A tryptophan on a helix, with glutamates and a lysine close by, is the landmark of this site on a eukaryotic polysaccharide biosynthesis domain-containing protein. The binder is a nanobody of 112 residues. Every structure and every verdict on binding here comes from calculation, and none from experiment.

Target sequence: MAMRLPSADELEQLEDIEKQWAVKAMHHAETYFKLISAIDPRQLRLTNIDDEILKDFEETFPEIDVVHLDEEQFKSPAGKEKWRNFVNKYEKRVNEFNFGSLIRIDCREDYTEQNTMFGVRMQFYAIEIARNKKGLNDSLRQKK

Starting nanobody: EVQLVESGGGLVQAGGSLRLSCVASGITLRNYLMAWYRQPPGNERDWVATIQDGDIVYADSVKGRFTVSRDNAKNTLYLQMNSLEPEDTATYYCWDFAWDIWGQGTLVTVSS

Structure prediction before any mutation:
Amino acid sequence: MAMRLPSADELEQLEDIEKQWAVKAMHHAETYFKLISAIDPRQLRLTNIDDEILKDFEETFPEIDVVHLDEEQFKSPAGKEKWRNFVNKYEKRVNEFNFGSLIRIDCREDYTEQNTMFGVRMQFYAIEIARNKKGLNDSLRQKK
Amino acid sequence: EVQLVESGGGLVQAGGSLRLSCVASGITLRNYLMAWYRQPPGNERDWVATIQDGDIVYADSVKGRFTVSRDNAKNTLYLQMNSLEPEDTATYYCWDFAWDIWGQGTLVTVSS
């Protein structure tokens, strides 16, 4: 029996599911990007436990380059398992720990379709806390 | 460990009803985008319904007959199936979008 390719309807349904996941995340990302563009990102607190999250992230994911993310480290089966375990630790510590979020792949660029991946809020917090603290978002700051 | 476990399948006559359950362990279901899929014998897996934050979308083939709900206190996703037809015969799966976790499935057989 030959393996069957997904139908056009199945492919469309998968894209619709991703769009449903992204809707609330897009509003959050727009607000966040305006904020880091307007104020000093190094001073921004994203949670009341940012220092703890950063320490845990750096100990758990020393291989992740926060300047330019490697999607395989997030989307592979092994990556998803490791990230799920990290995220679950914060279920009772961070109210929105598993909300849908958009994460910029390259910290030097805007939320464009090519520079955006889907994730959960704890992944967003870990990455953006590290970016902010290391000054990697400083160049996004603009005057209007 | 993280598991999704479906139950409630069985043999039912056409026109009958069944309620399927998907119990999650090791992961909280609240806020995650969850879906029901089904795989008829010898066929590809078909999408049935999606739930996110109380917003539910159904495939056209099941609208009006199937209802999805989520009980966060029991960490359980439900599929209420009414007015069953022989073409509803399939293995039914629950799925988490964020982590790509599938249950083992539960078989529903609808006899004519």

Numbering runs sequentially along each chain, without an antibody scheme. At the start, the nanobody's L33 (CDR1) and F97 (CDR3) lie against that tryptophan, target W21, and nearby I17. More of CDR1 follows the target loop around N98, while binder W99 nestles among target K80, W83, R84, V87 and V120. All changes are in the binder, and each variant is compared with its parent, the best design so far.

What follows from N to M at position 31 in CDR1, together with Q to Y at position 52 in CDR2?

Result: Predicted binding is much weaker, and the parent stays. N31 hydrogen-bonds to target N98 and rests on F99, while Q52 grazes target Q20 and W21. The variant cannot be placed reliably, so its contacts are unknown. Losing the amide at 31 or adding bulk at either position could be responsible.

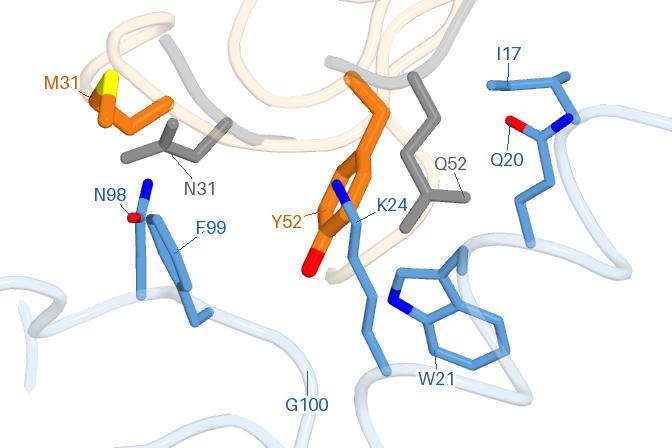
Q to Y at position 52 and N to M at position 31, with old side chains gray, new ones orange, and target residues including W21, N98 and F99 blue. Here and below, any dashes link polar atoms that lie close in one sampled model; only those that persist from model to model count as bonds in the text.

What about D to E at position 53 in CDR2, with F to Y at position 97 in CDR3?

Result: The pair is predicted to improve binding and is carried forward. Y97 lies against target I17, E18 and W21 as F97 does, and neither residue at 53 holds a steady contact. Tyrosine keeps the ring and adds a hydroxyl that may suit E18, but neither change can be credited alone.

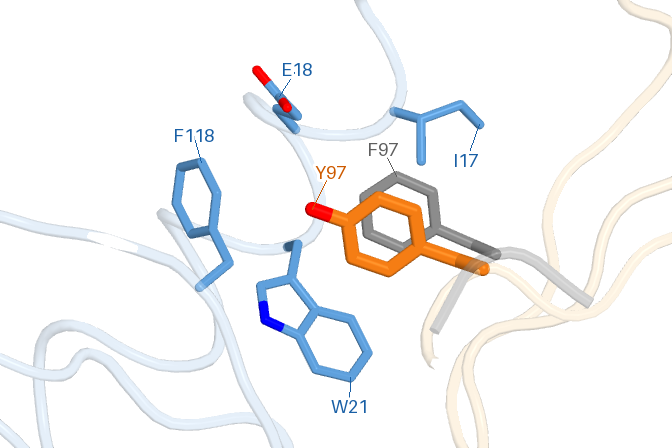
F to Y at position 97, with target I17, E18, W21 and F118.

How does the design fare with V to L at position 57 in CDR2 and I to V at position 101 in CDR3?

Result: The calculation disfavors this variant, so it is dropped. Position 57 skims target Q20 either way, and the shorter V101 gives up a faint touch on target R84. Binder W95 and Y97 also leave target I17, though these shifts do not clearly explain the outcome.

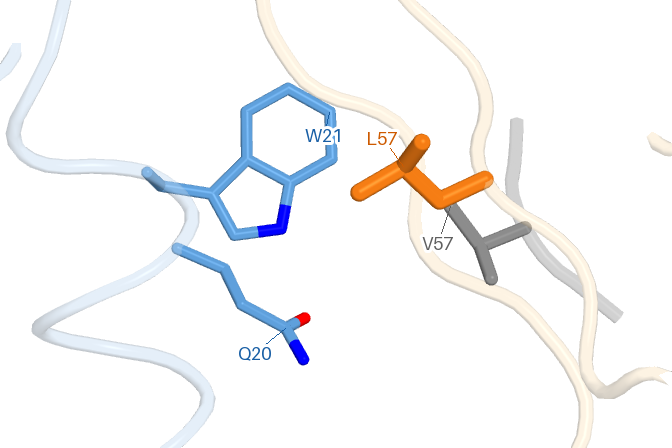
V to L at position 57, with target Q20 and W21.

What does V to T at position 57 do on its own?

Result: Predicted binding is stronger, making this the new parent. Threonine is about valine's size but polar, and it too only skims target Q20. Elsewhere, framework E44 and D46 gain hydrogen bonds to target S7 and Q13 respectively, while W95 and Y97 leave target I17. The benefit may therefore come indirectly, through a shift in how the nanobody sits.

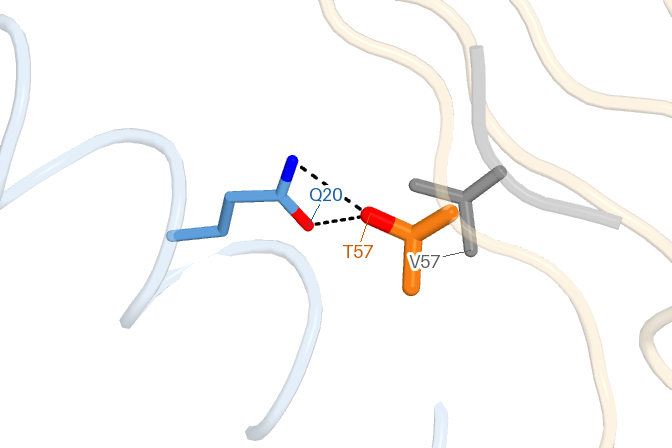
V to T at position 57, beside target Q20.

What is the effect of N to D at position 31 in CDR1?

Result: The change is predicted to impair binding and is not kept. Both side chains rest on target F99, but binder Y97 loses contact with target L14. Since the shape hardly differs, the likely cost is the new negative charge near a loop containing target E96, or the loss of a hydrogen-bond donor.

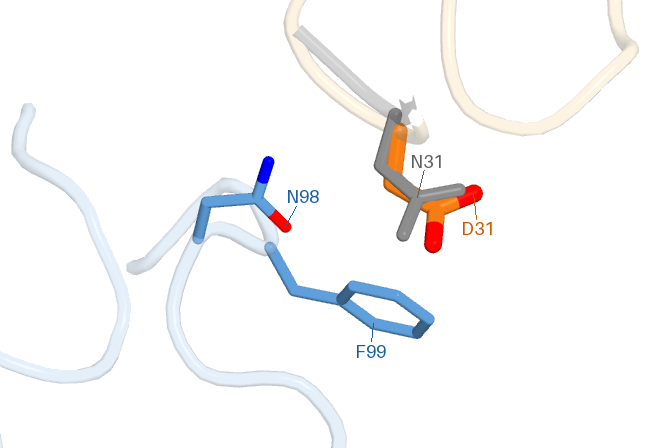
N to D at position 31, with target N98 and F99.

Suppose CDR1 takes Y to L at position 32 and L to N at position 33, while CDR2 takes I to T at position 56. What happens?

Result: These changes are predicted to stabilize the complex, and all three pass into the parent. L32 stays against target N98, N33 keeps target W21 but lets go of I17, and position 56 has no lasting contact before or after. Binder I27 now meets target R84, and T28 hydrogen-bonds to target E91 and, through its backbone, N98. Smaller side chains may let CDR1 settle more closely, though the contributions cannot be separated.

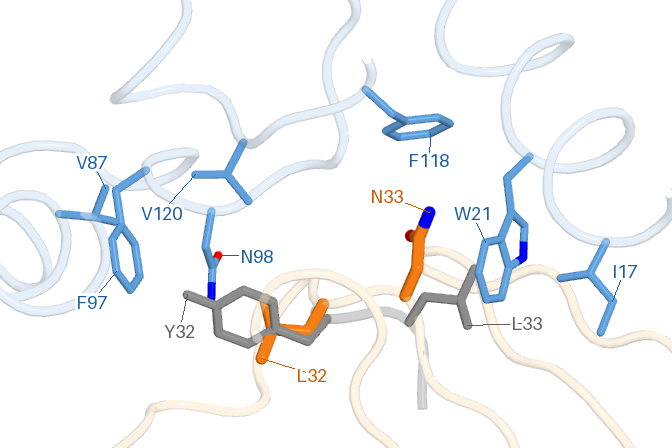
Y to L at position 32 and L to N at position 33, with target residues including I17, W21 and N98.

How does N to V at position 33 compare?

Result: By the model, this variant is far less likely to bind, so N33 stays. Valine still touches target W21, yet binder D46 loses its hydrogen bond to target Q13, E53 leaves target K24, and W95 leaves W21. A nonpolar side chain that branches next to the backbone may fit poorly here and unsettle distant contacts.

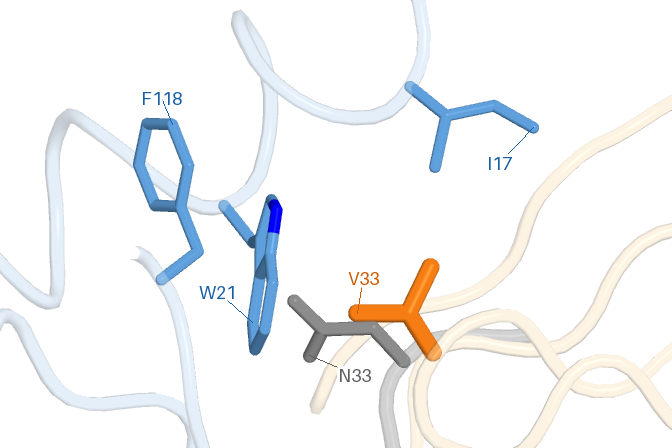
N to V at position 33, with target I17, W21 and F118.

What comes of G to S at position 54 in CDR2?

Result: Predicted binding is essentially unchanged, and the parent is retained. Glycine only brushes target K24 and serine has no consistent partner, which suggests that little depends on that touch.

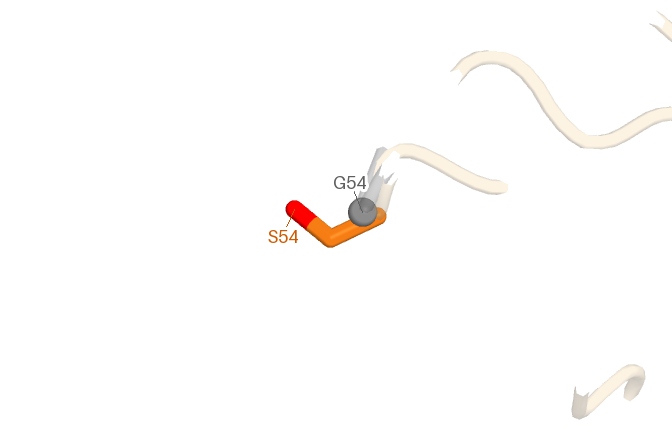
G to S at position 54, with no target residue near enough to draw.

And what of A to S at position 98 in CDR3?

Result: The calculation has no real preference, so alanine remains. Both residues lightly touch target K80 and V120, and the added hydroxyl finds no evident partner.

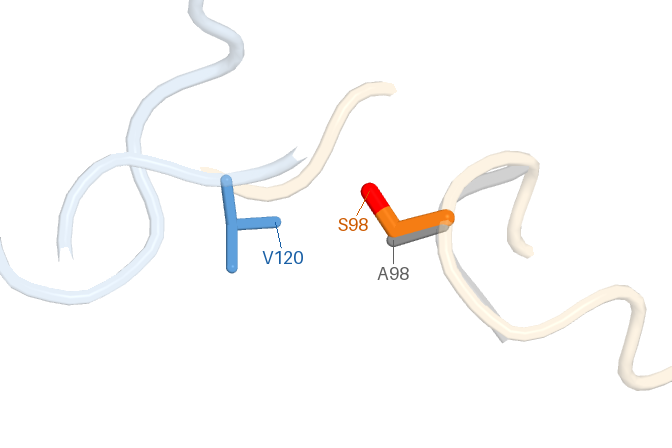
A to S at position 98, near target V120.

What happens with I to V at position 27 and N to S at position 31 in CDR1, plus Y to D at position 97 in CDR3?

Result: Predicted binding is weaker, and the variant is set aside. V27 preserves the contact with target R84. S31 keeps target F99 but lacks the hydrogen bonds that N31 makes in this parent to target N98 and the backbone of N95. The parent's Y97 hydrogen-bonds to target E18 and lies against W21 and F118, whereas D97 keeps only the packing on W21 and brings a negative charge close to E18. Repulsion and lost hydrogen bonds are both plausible costs.

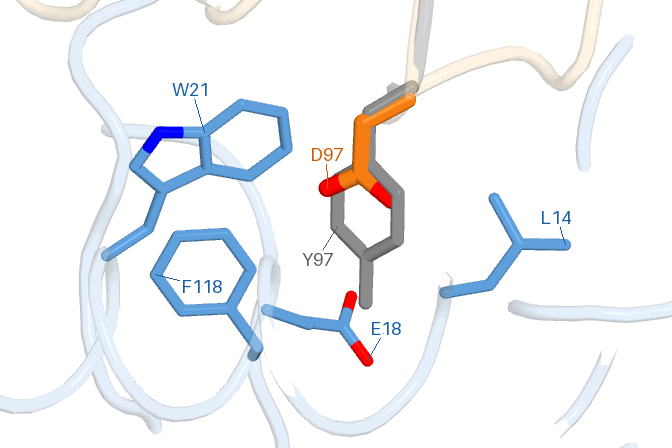
Y to D at position 97, with target L14, E18, W21 and F118.

Take one change in each CDR: L to F at position 32, D to N at position 55 and Y to S at position 97. How does the model respond?

Result: The set is predicted to destabilize the complex greatly and is discarded. F32 still meets target N98, but neutral N55 loses the salt bridge to target K24. Small S97 scarcely reaches target E18 and W21, which the ring covers in the parent. Binder T28 and R30 also lose some contacts, and a new one between framework R45 and target E10 apparently does not compensate.

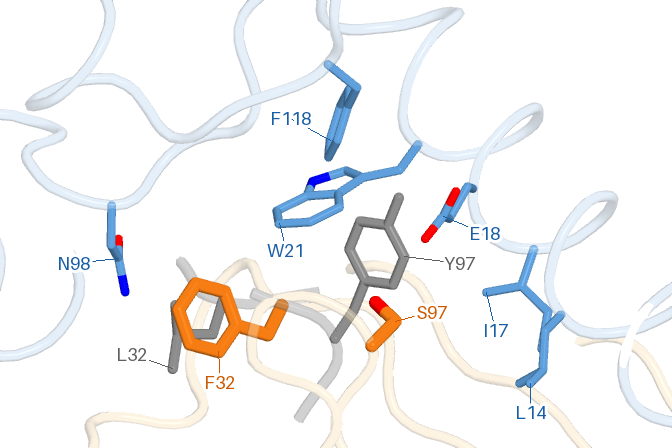
Y to S at position 97 and L to F at position 32, with target residues including E18, W21 and N98.

What results from R to G at position 30 and L to D at position 32 in CDR1, with I to F at position 51 in CDR2?

Result: The calculation strongly disfavors the combination, and the parent stands. R30 rests on target F97 and hydrogen-bonds to the backbone of E91 and N95, while glycine, with no side chain, merely grazes N98. D32 finds hydrogen bonds to target W21 and G100, and position 51 stays at the fringe of W21. Binder L29 gains a backbone bond to target N98, but N31, N33 and D46 lose contacts, suggesting a rearranged and poorer fit.

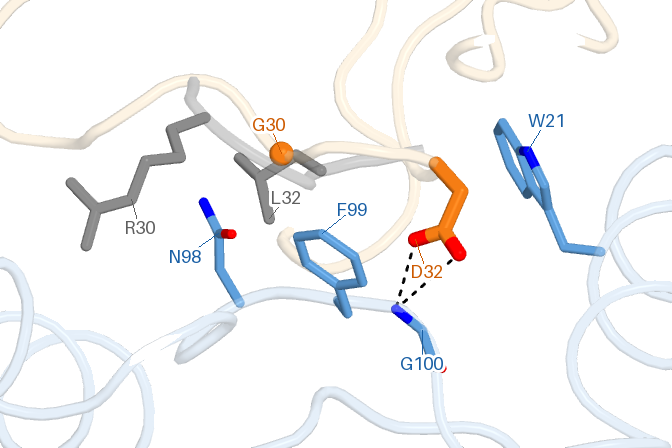
R to G at position 30 and L to D at position 32, with the old binder laid onto the new pose beside target W21, N98, F99 and G100.

How do I to F at position 27, D to N at position 55 and Y to H at position 97 act together?

Result: Predicted binding is about the same, and the parent is kept. F27 stays on target R84, and H97 reproduces tyrosine's hydrogen bond to target E18 and its contacts with W21 and F118. N55 gives up the salt bridge to target K24, while R30 gains one with target E91 and the backbone of A98 bonds to target K80. These may offset each other, with histidine apparently serving as another polar ring.

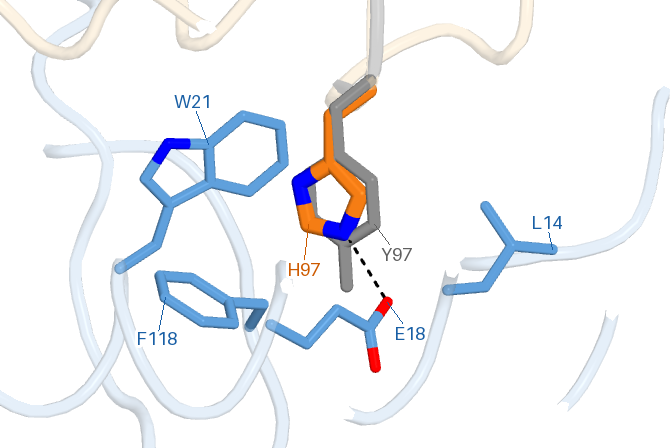
Y to H at position 97, with target L14, E18, W21 and F118.

What does L to P at position 32 in CDR1 bring?

Result: It is predicted to impair binding severely, so leucine stays. Proline hardly reaches target N98, and binder T28 and N31 both lose their hydrogen bonds to that residue. Proline restricts the backbone and lacks an amide hydrogen, so it probably distorts this stretch of CDR1.

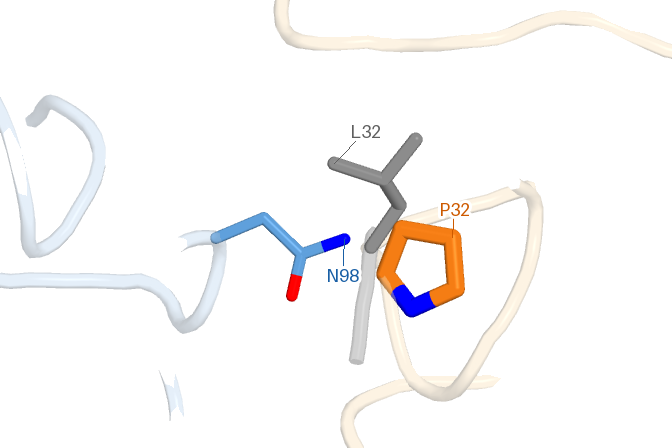
L to P at position 32, beside target N98.

Where does R to Y at position 30 in CDR1, with I to R at position 51 in CDR2, leave the design?

Result: The model makes it much less likely to bind, and neither change is kept. Y30 lies on target F97 and N98 but makes none of arginine's hydrogen bonds, and R51 loses a slight touch on target W21. Binder N31 parts from target N98, and D46 loses its bond to target Q13. A ring may be a poor substitute for arginine's long, flexible donor, although the new charge at 51 could also matter.

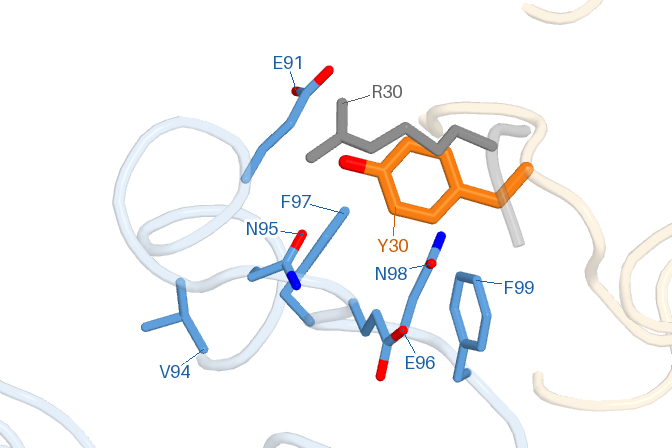
R to Y at position 30, with target residues including E91, N95, F97 and N98.

What is the outcome of N to Y at position 31 and N to F at position 33, both in CDR1?

Result: Predicted binding is weaker, leaving the parent in place. Y31 spreads over target E96 through F99, and F33 reaches target I17 as well as W21. However, N31's hydrogen bonds vanish, I27 leaves target R84, R30 loses the backbone of target E91, and T50 leaves W21. The broader packing seems not to repay these losses.

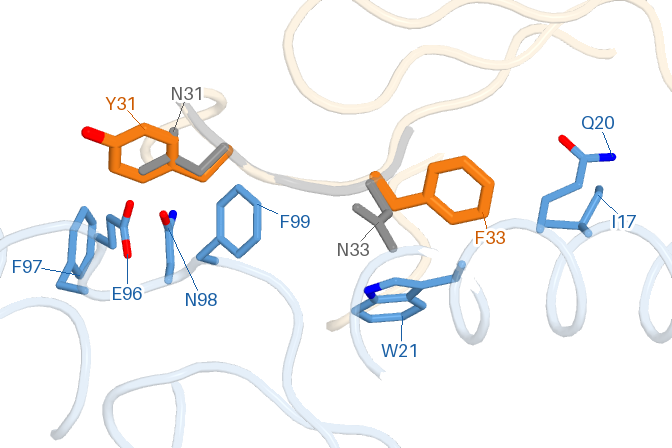
N to Y at position 31 and N to F at position 33, with target residues including I17, W21, N98 and F99.

The best design overall carries Y to L at position 32, L to N at position 33, D to E at position 53, I to T at position 56, V to T at position 57 and F to Y at position 97. Its predicted binding is much stronger than the starting nanobody's, and its interface is modelled with confidence.

Final nanobody: EVQLVESGGGLVQAGGSLRLSCVASGITLRNLNMAWYRQPPGNERDWVATIQEGDTTYADSVKGRFTVSRDNAKNTLYLQMNSLEPEDTATYYCWDYAWDIWGQGTLVTVSS

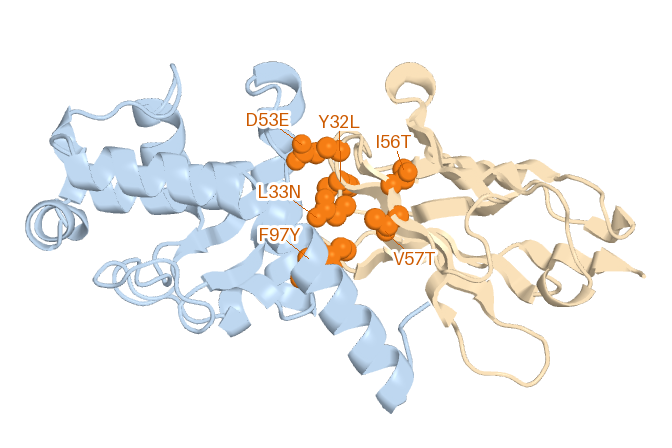
The whole final complex, with the target pale blue, the binder pale orange, and side chains that differ from the start as orange spheres.

Around target W21, the predictions favor a polar ring at binder position 97 that can also hydrogen-bond to target E18. Tyrosine does this, and histidine appears able to. Position 33 does best with asparagine among the residues tried. Along the target loop, the favored design has T28, R30 and N31 supplying hydrogen bonds to target E91, N95 and N98, with leucine at binder position 32.

Binder W99 fills the patch around target W83, and framework residues 44 to 47 meet target S7, E10 and Q13, although no variant tests these positions. Acidic E53 and D55 pair with target K24, but the D55 bridge seems replaceable. At the edge, threonine is favored over valine at position 57.

The predictions argue most directly against proline at 32, valine at 33 and aspartate at 31. With less certainty, because the changes come in groups, they also discourage replacing R30, putting other residues in place of N31, and exchanging the ring at 97 for a small or acidic side chain.